Designing a minibinder against an aspartyl-tRNA amidotransferase

A histidine, the only one in the target chain, sits on a helical surface dotted with lysines, arginines and a few nonpolar side chains. That surface is our site, on an aspartyl-tRNA amidotransferase from unclassified Candidatus Omnitrophota, and the sequence may represent just one domain of the protein. Every structure and every verdict on binding here comes from computation rather than experiment.

The target: MSLLEQIEKDVIVAMKTKDHIKVSTLRMLKSALGNYLIQVKKDKAEDSEVLGIITKQAKQRRESVDSFEKAERKDLADKEKAELAILEAYLPKQLTEDELKTAVQNAIAISGAQGPADMGKLMKILMPAIQGKADGKRVQEAVKALLK

The starting minibinder, 94 residues long: EDFREFFREFRNIREFVEYLRELFERGDIAELDRLEHATDRLEQELMDRVFDAEDPEEKRRLSRELAEFEKYYYKERRGLAEFFREEAERRRRR

The binder meets the target with its third and fourth helices. Helix 3 runs past the target's Met15, Lys16, Lys18 and His20 and offers acidic side chains to its Arg73 and Lys79. Helix 4 lies against the target's Arg27, Met28 and Phe68. Each round changes the binder and compares the result with the parent sequence, meaning the best design so far.

1. Is the variant with E70Y and Y73R, both in helix 4, worth pursuing for binding? No, it is predicted to bind far worse. In the parent sequence, Glu70 lies against the target's Arg27 and forms a salt bridge with it, while Tyr73 hydrogen-bonds to the target's Lys79. The variant cannot be placed reliably on the target. Losing a charge pair and putting an arginine beside a lysine could both hurt, but we cannot separate their effects.

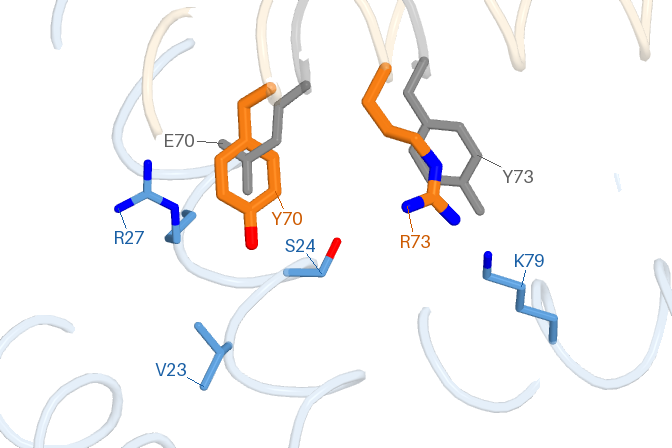
E70Y and Y73R laid onto the earlier pose near the target's Val23, Ser24, Arg27 and Lys79, with old side chains gray, new ones orange and target residues blue. Only one of the repeated predictions is pictured each time, with dashes for its possible hydrogen bonds; the text follows the consensus of the predictions, so the two can differ.

2. What is the net effect of making E43L and M47Q together in helix 3? A net gain in predicted binding. Glu43 hydrogen-bonds to the target's Ser24, which Leu43 only grazes. Met47 rests on the target's His20, Val23 and Ser24, and Gln47 keeps the first two of these. The contacts alone do not explain the gain. Perhaps a polar amide suits the histidine's surroundings, or leucine steadies the helix, but neither change can claim the credit. Both enter the parent sequence.

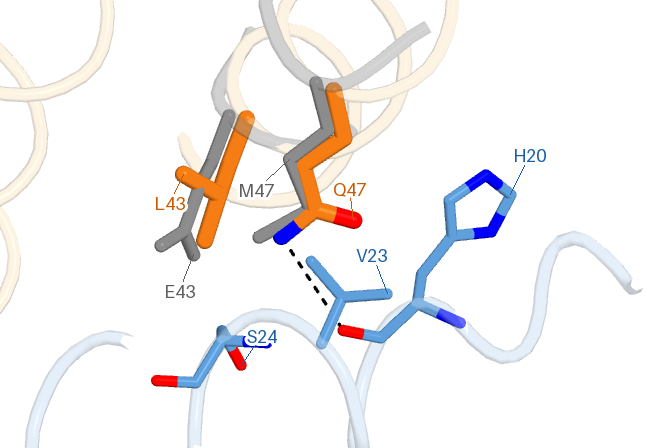
M47Q and E43L beside the target's His20, Val23 and Ser24.

3. Do Q47G and L66M make this a weaker binder? Yes, a far weaker one, by prediction. Gly47 has no side chain to take over from Gln47 against the target's His20 and Val23. In helix 4, Met66 leans on the target's Arg27 just as Leu66 does. Glycine is the likelier culprit, since it gives up contact and tends to loosen helices, though the pairing leaves that unproven.

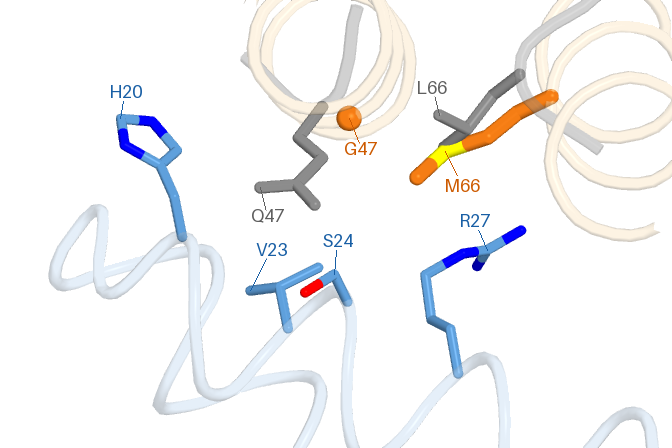
Q47G and L66M with the target's His20, Val23, Ser24 and Arg27.

4. Would you call the variant with I13P and F84Y a gain or a loss? Seemingly a loss, and the predicted drop is large. The binder adopts a different pose, in which Tyr84 has no lasting contact, whereas Phe84 in helix 4 sits against the target's Phe68 and Ala71. Position 13, in helix 2, is clear of the target both before and after. Proline could distort that helix, and the added hydroxyl could disturb a nonpolar contact, so either may be responsible.

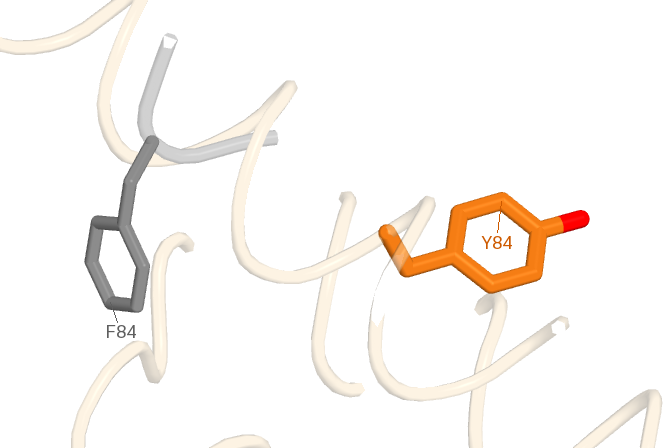
F84Y, with the old binder laid onto the new pose and no target residue near enough to draw.

5. How do Q44T and L80F change affinity for the target? They probably lower it, according to the model. In helix 3, Thr44 still meets the target's His20, as Gln44 does. In helix 4, however, Leu80 nestles against the target's Phe68, while Phe80 only brushes it, and the binder's Arg77 no longer rests on the target's Lys79. The ring may fit poorly, or the branched threonine may strain its helix.

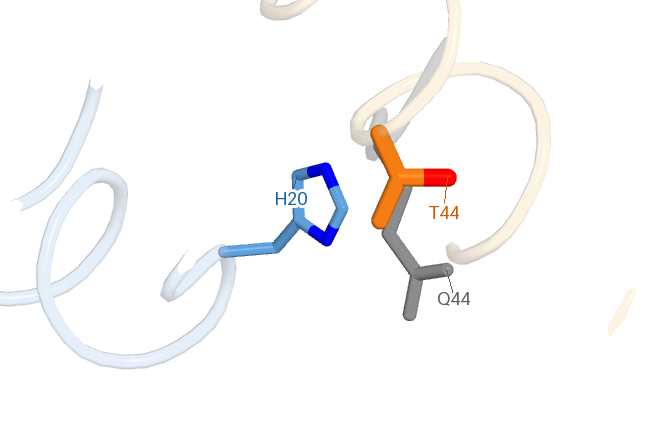
Q44T next to the target's His20.

6. Is D48N worth pursuing? No, its predicted binding is far worse. Asp48, in helix 3, both touches and hydrogen-bonds to the target's His20, and with Asn48 no dependable pose emerges. Asparagine is almost the same size but is neutral and bonds differently. This suggests that the carboxylate itself matters, as an acceptor for the histidine and as a negative charge near the target's Lys18.

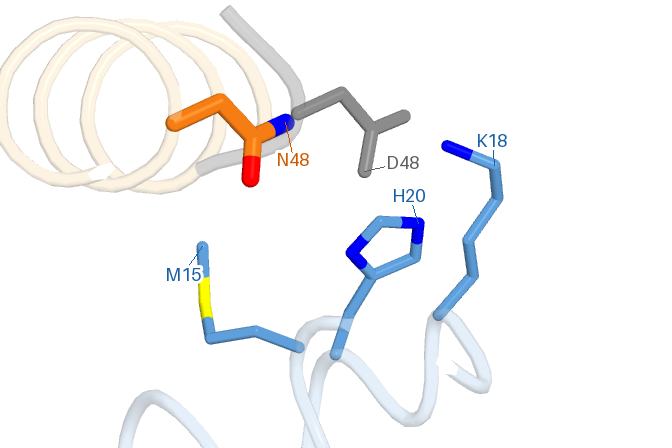
D48N among the target's Met15, Lys18 and His20.

7. What is the net effect of combining L43F with L80F? A large net loss in predicted binding. Phe43 settles against the target's Ser24, which Leu43 hardly reaches. Phe80 keeps the contact that Leu80 makes with the target's Phe68, and the binder's Phe84 gains one with the target's Leu76. These contacts do not account for the loss, so more touching need not mean a better fit. Both variants carrying L80F fare poorly, but each has a second change.

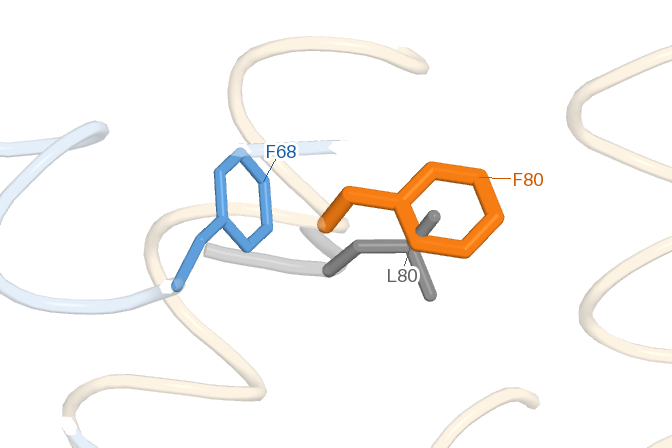
L80F beside the target's Phe68.

8. Does L80V, on its own, weaken the binder? Yes, it is predicted to be weaker. Val80 still meets the target's Phe68, but the binder's Glu36 loses touch with the target's Leu76. Valine is shorter than leucine and less comfortable in a helix, so it may alter how the two surfaces sit together. Of the side chains tried here, leucine appears to fit best.

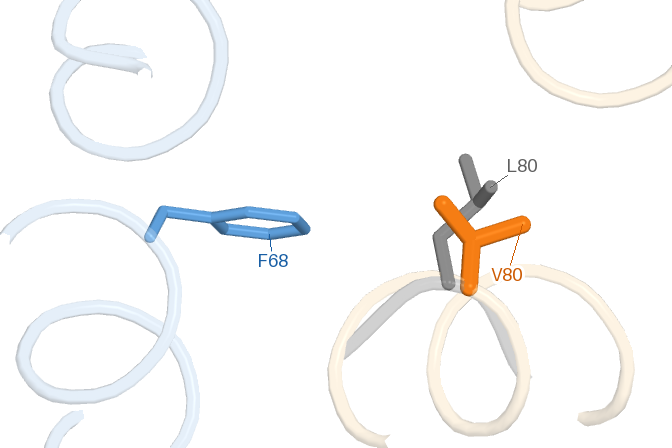
L80V beside the target's Phe68.

9. Is F51H a gain or a loss, in your view? Seemingly a loss in predicted binding. Phe51, in helix 3, lies on the target's Met15 and Lys16, whereas His51 only skims those two and Lys18. The binder's Asp40 picks up extra contact with the target's Lys79, apparently too little to compensate. A methionine and the carbon stem of a lysine offer a greasy surface, which a smaller, polar ring probably covers less well.

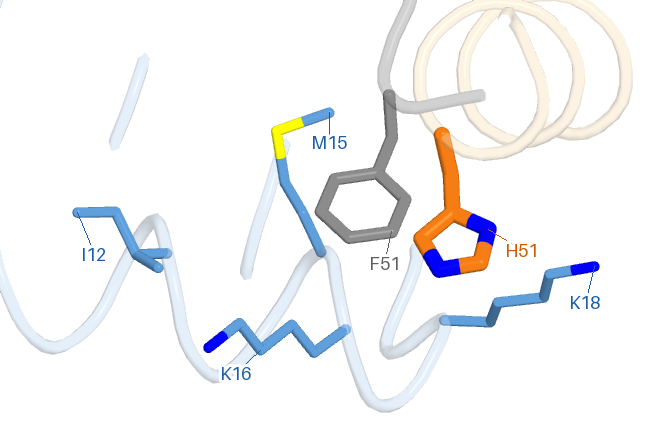
F51H with the target's Ile12, Met15, Lys16 and Lys18.

10. How does L66F change affinity? It probably lowers it, and the computed drop is large. Leu66 rests against the target's Arg27, but with Phe66 the model finds no convincing arrangement of the complex. Aromatic rings can stack on arginine, yet this one may be too bulky or rigid for the space. The flexible methionine of round 3 at least keeps the contact, although that variant also fares badly.

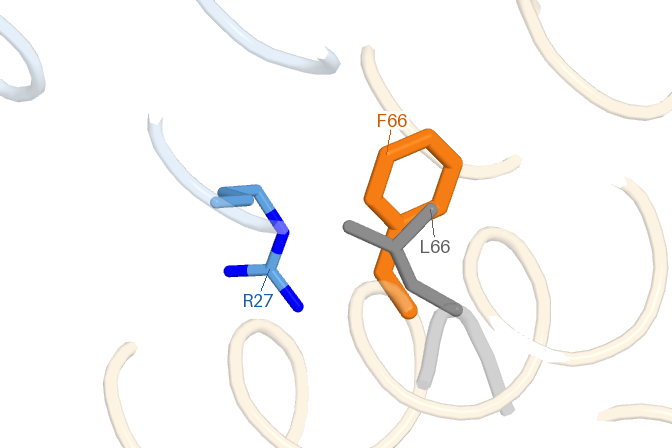
L66F laid onto the earlier pose at the target's Arg27.

11. Is R49E worth pursuing? Yes, it is predicted to bind better. Neither Arg49 nor Glu49, in helix 3, holds any lasting contact with the target. The binder's distant Phe84 gains contact with the target's Leu76, but that also happens in round 7 and is an incomplete explanation. Plausibly, turning a positive charge negative helps at long range, given the target's nearby lysines. R49E joins E43L and M47Q in the parent sequence.

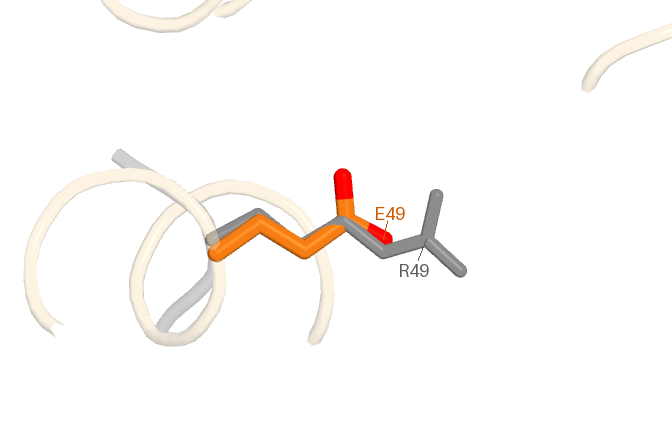
R49E, with no target residue close enough to draw.

12. What is the net effect of Y73E together with R92K, both in helix 4? A large net loss in predicted binding. Tyr73 hydrogen-bonds to the target's Lys79, Arg92 has no regular partner on the target, and the variant yields no trustworthy pose. Glutamate might seem a natural match for lysine, but it is shorter than tyrosine, and the target's Glu83 is close by. With arginine also faring badly here in round 1, tyrosine's reach and ring may matter more than charge, though neither round isolates this position.

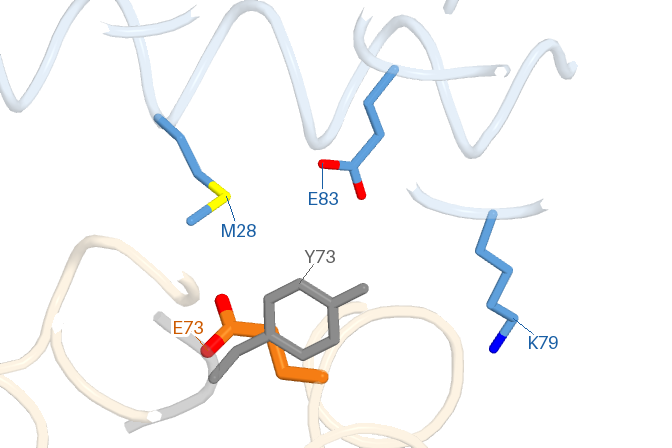
Y73E near the target's Met28, Lys79 and Glu83.

13. Does Q47K make this a weaker binder? Yes, far weaker in the prediction. Gln47 lies against the target's His20 and Val23, while the Lys47 variant has no credible placement. Methionine and glutamine both fit here, and both are long and uncharged. Lysine has the length, so we might suspect its positive charge, brought close to the target's Arg27.

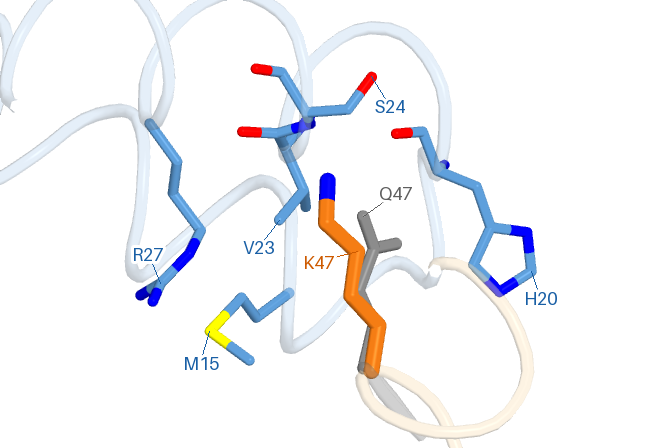
Q47K laid onto the earlier pose among the target's Met15, His20, Val23, Ser24 and Arg27.

14. Would you judge I29W a gain or a loss? Seemingly a loss, as modelled. Ile29, in helix 3, just reaches the target's Arg73, and the larger Trp29 makes no lasting contact at all. Elsewhere, the target's Ser24 gains a hydrogen bond from the binder's Gln47 and a contact with its Tyr74, while the binder's Phe84 parts from the target's Leu76. The bulky ring may nudge the binder's helices, trading contact at one end for less useful contact in the middle.

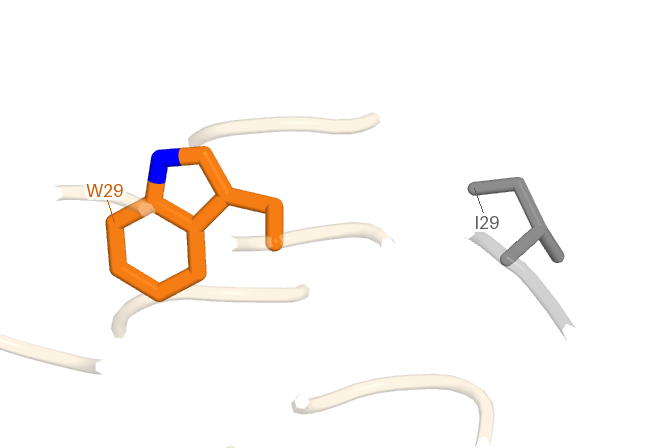
I29W, with the old binder laid onto the new pose and no target residue within drawing range.

15. How do E70D and R77Q, both in helix 4, change affinity? They probably lower it sharply, the model suggests. Glu70 lies along the target's Arg27 and pairs with its charge. Arg77 bridges to the target's Glu80 and Glu83 and rests on its Lys79, despite the like charges of that lysine and the target's Arg61. The variant has no reliable pose. Aspartate may fall short of its partner, and glutamine cannot form salt bridges, but the blame cannot be divided.

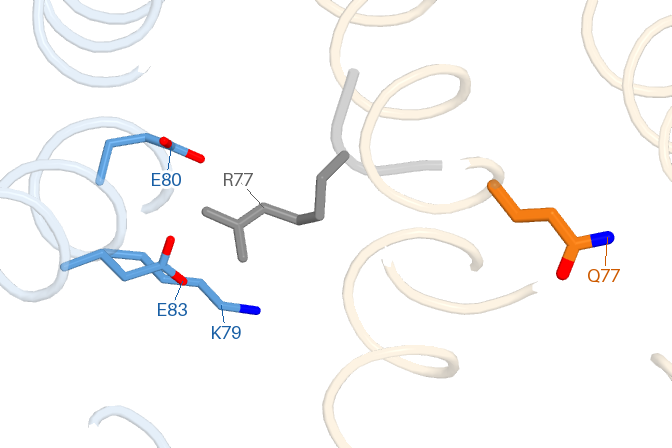
R77Q laid onto the earlier pose by the target's Lys79, Glu80 and Glu83.

16. Is Q44K worth pursuing? No, it is expected to bind far worse. Gln44 sits against the target's His20, which Lys44 scarcely touches, and the pose shifts. The binder's Asp48 comes away from the target's Lys18 and His20, and its Asp52 loses the salt bridge to that lysine. Since neutral threonine keeps the histidine contact in round 5, positive charge seems the likely cause of this wider disruption.

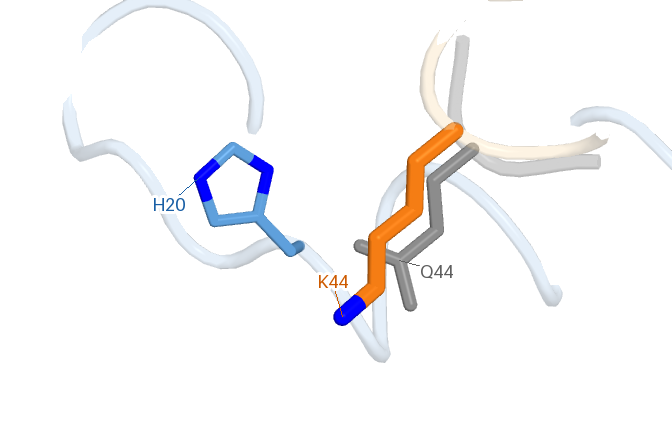
Q44K at the target's His20, with the old binder laid onto the new pose.

The best design overall is the one from round 11, carrying E43L, M47Q and R49E. It is predicted to bind far better than the starting design, and its interface is modelled with confidence.

Its sequence: EDFREFFREFRNIREFVEYLRELFERGDIAELDRLEHATDRLLQELQDEVFDAEDPEEKRRLSRELAEFEKYYYKERRGLAEFFREEAERRRRR

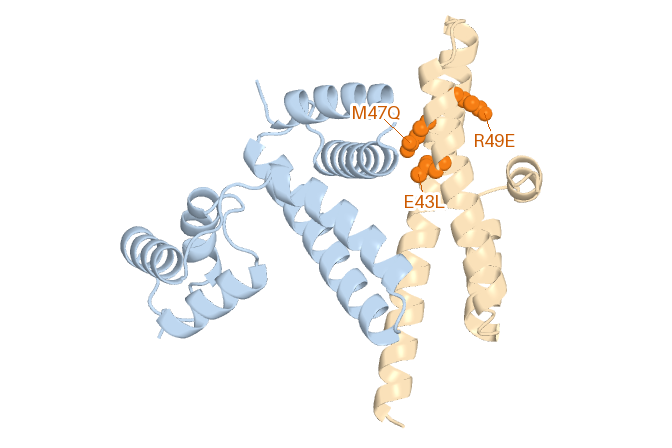
The whole final complex, with the target pale blue, the binder pale orange and the side chains that differ from the start shown as orange spheres.

What, then, does this target want? Around its His20 and Lys18, the predictions favor neutral or acidic partners on the binder: glutamines at 44 and 47, and aspartates at 48 and 52. They also favor glutamate over arginine at 49, just outside the interface, and leucine at 43 when paired with Gln47. The target's Met15 and Lys16 suit the nonpolar ring of the binder's Phe51, with Val50 also touching the methionine.

Along helix 4, the preferred design sets Leu66 and Glu70 against the target's Arg27, Tyr73 against its Lys79, and Arg77 against its Glu80 and Glu83. The binder's Leu80 and Phe84 cover the target's Phe68. The binder's Asp33, Glu36 and Asp40 add salt bridges to the target's Arg73 and Lys79, although these three are never varied.

Single changes to the binder argue against lysine at 44 or 47, a neutral amide at 48, histidine at 51, valine at 80, and bulky rings at 29 or 66. The cases for keeping positions 70, 73, 77 and 84 rest on paired changes and are less certain. Overall, the predictions favor acidic and neutral side chains facing the target's basic patches, and nonpolar ones closely matched to the space available.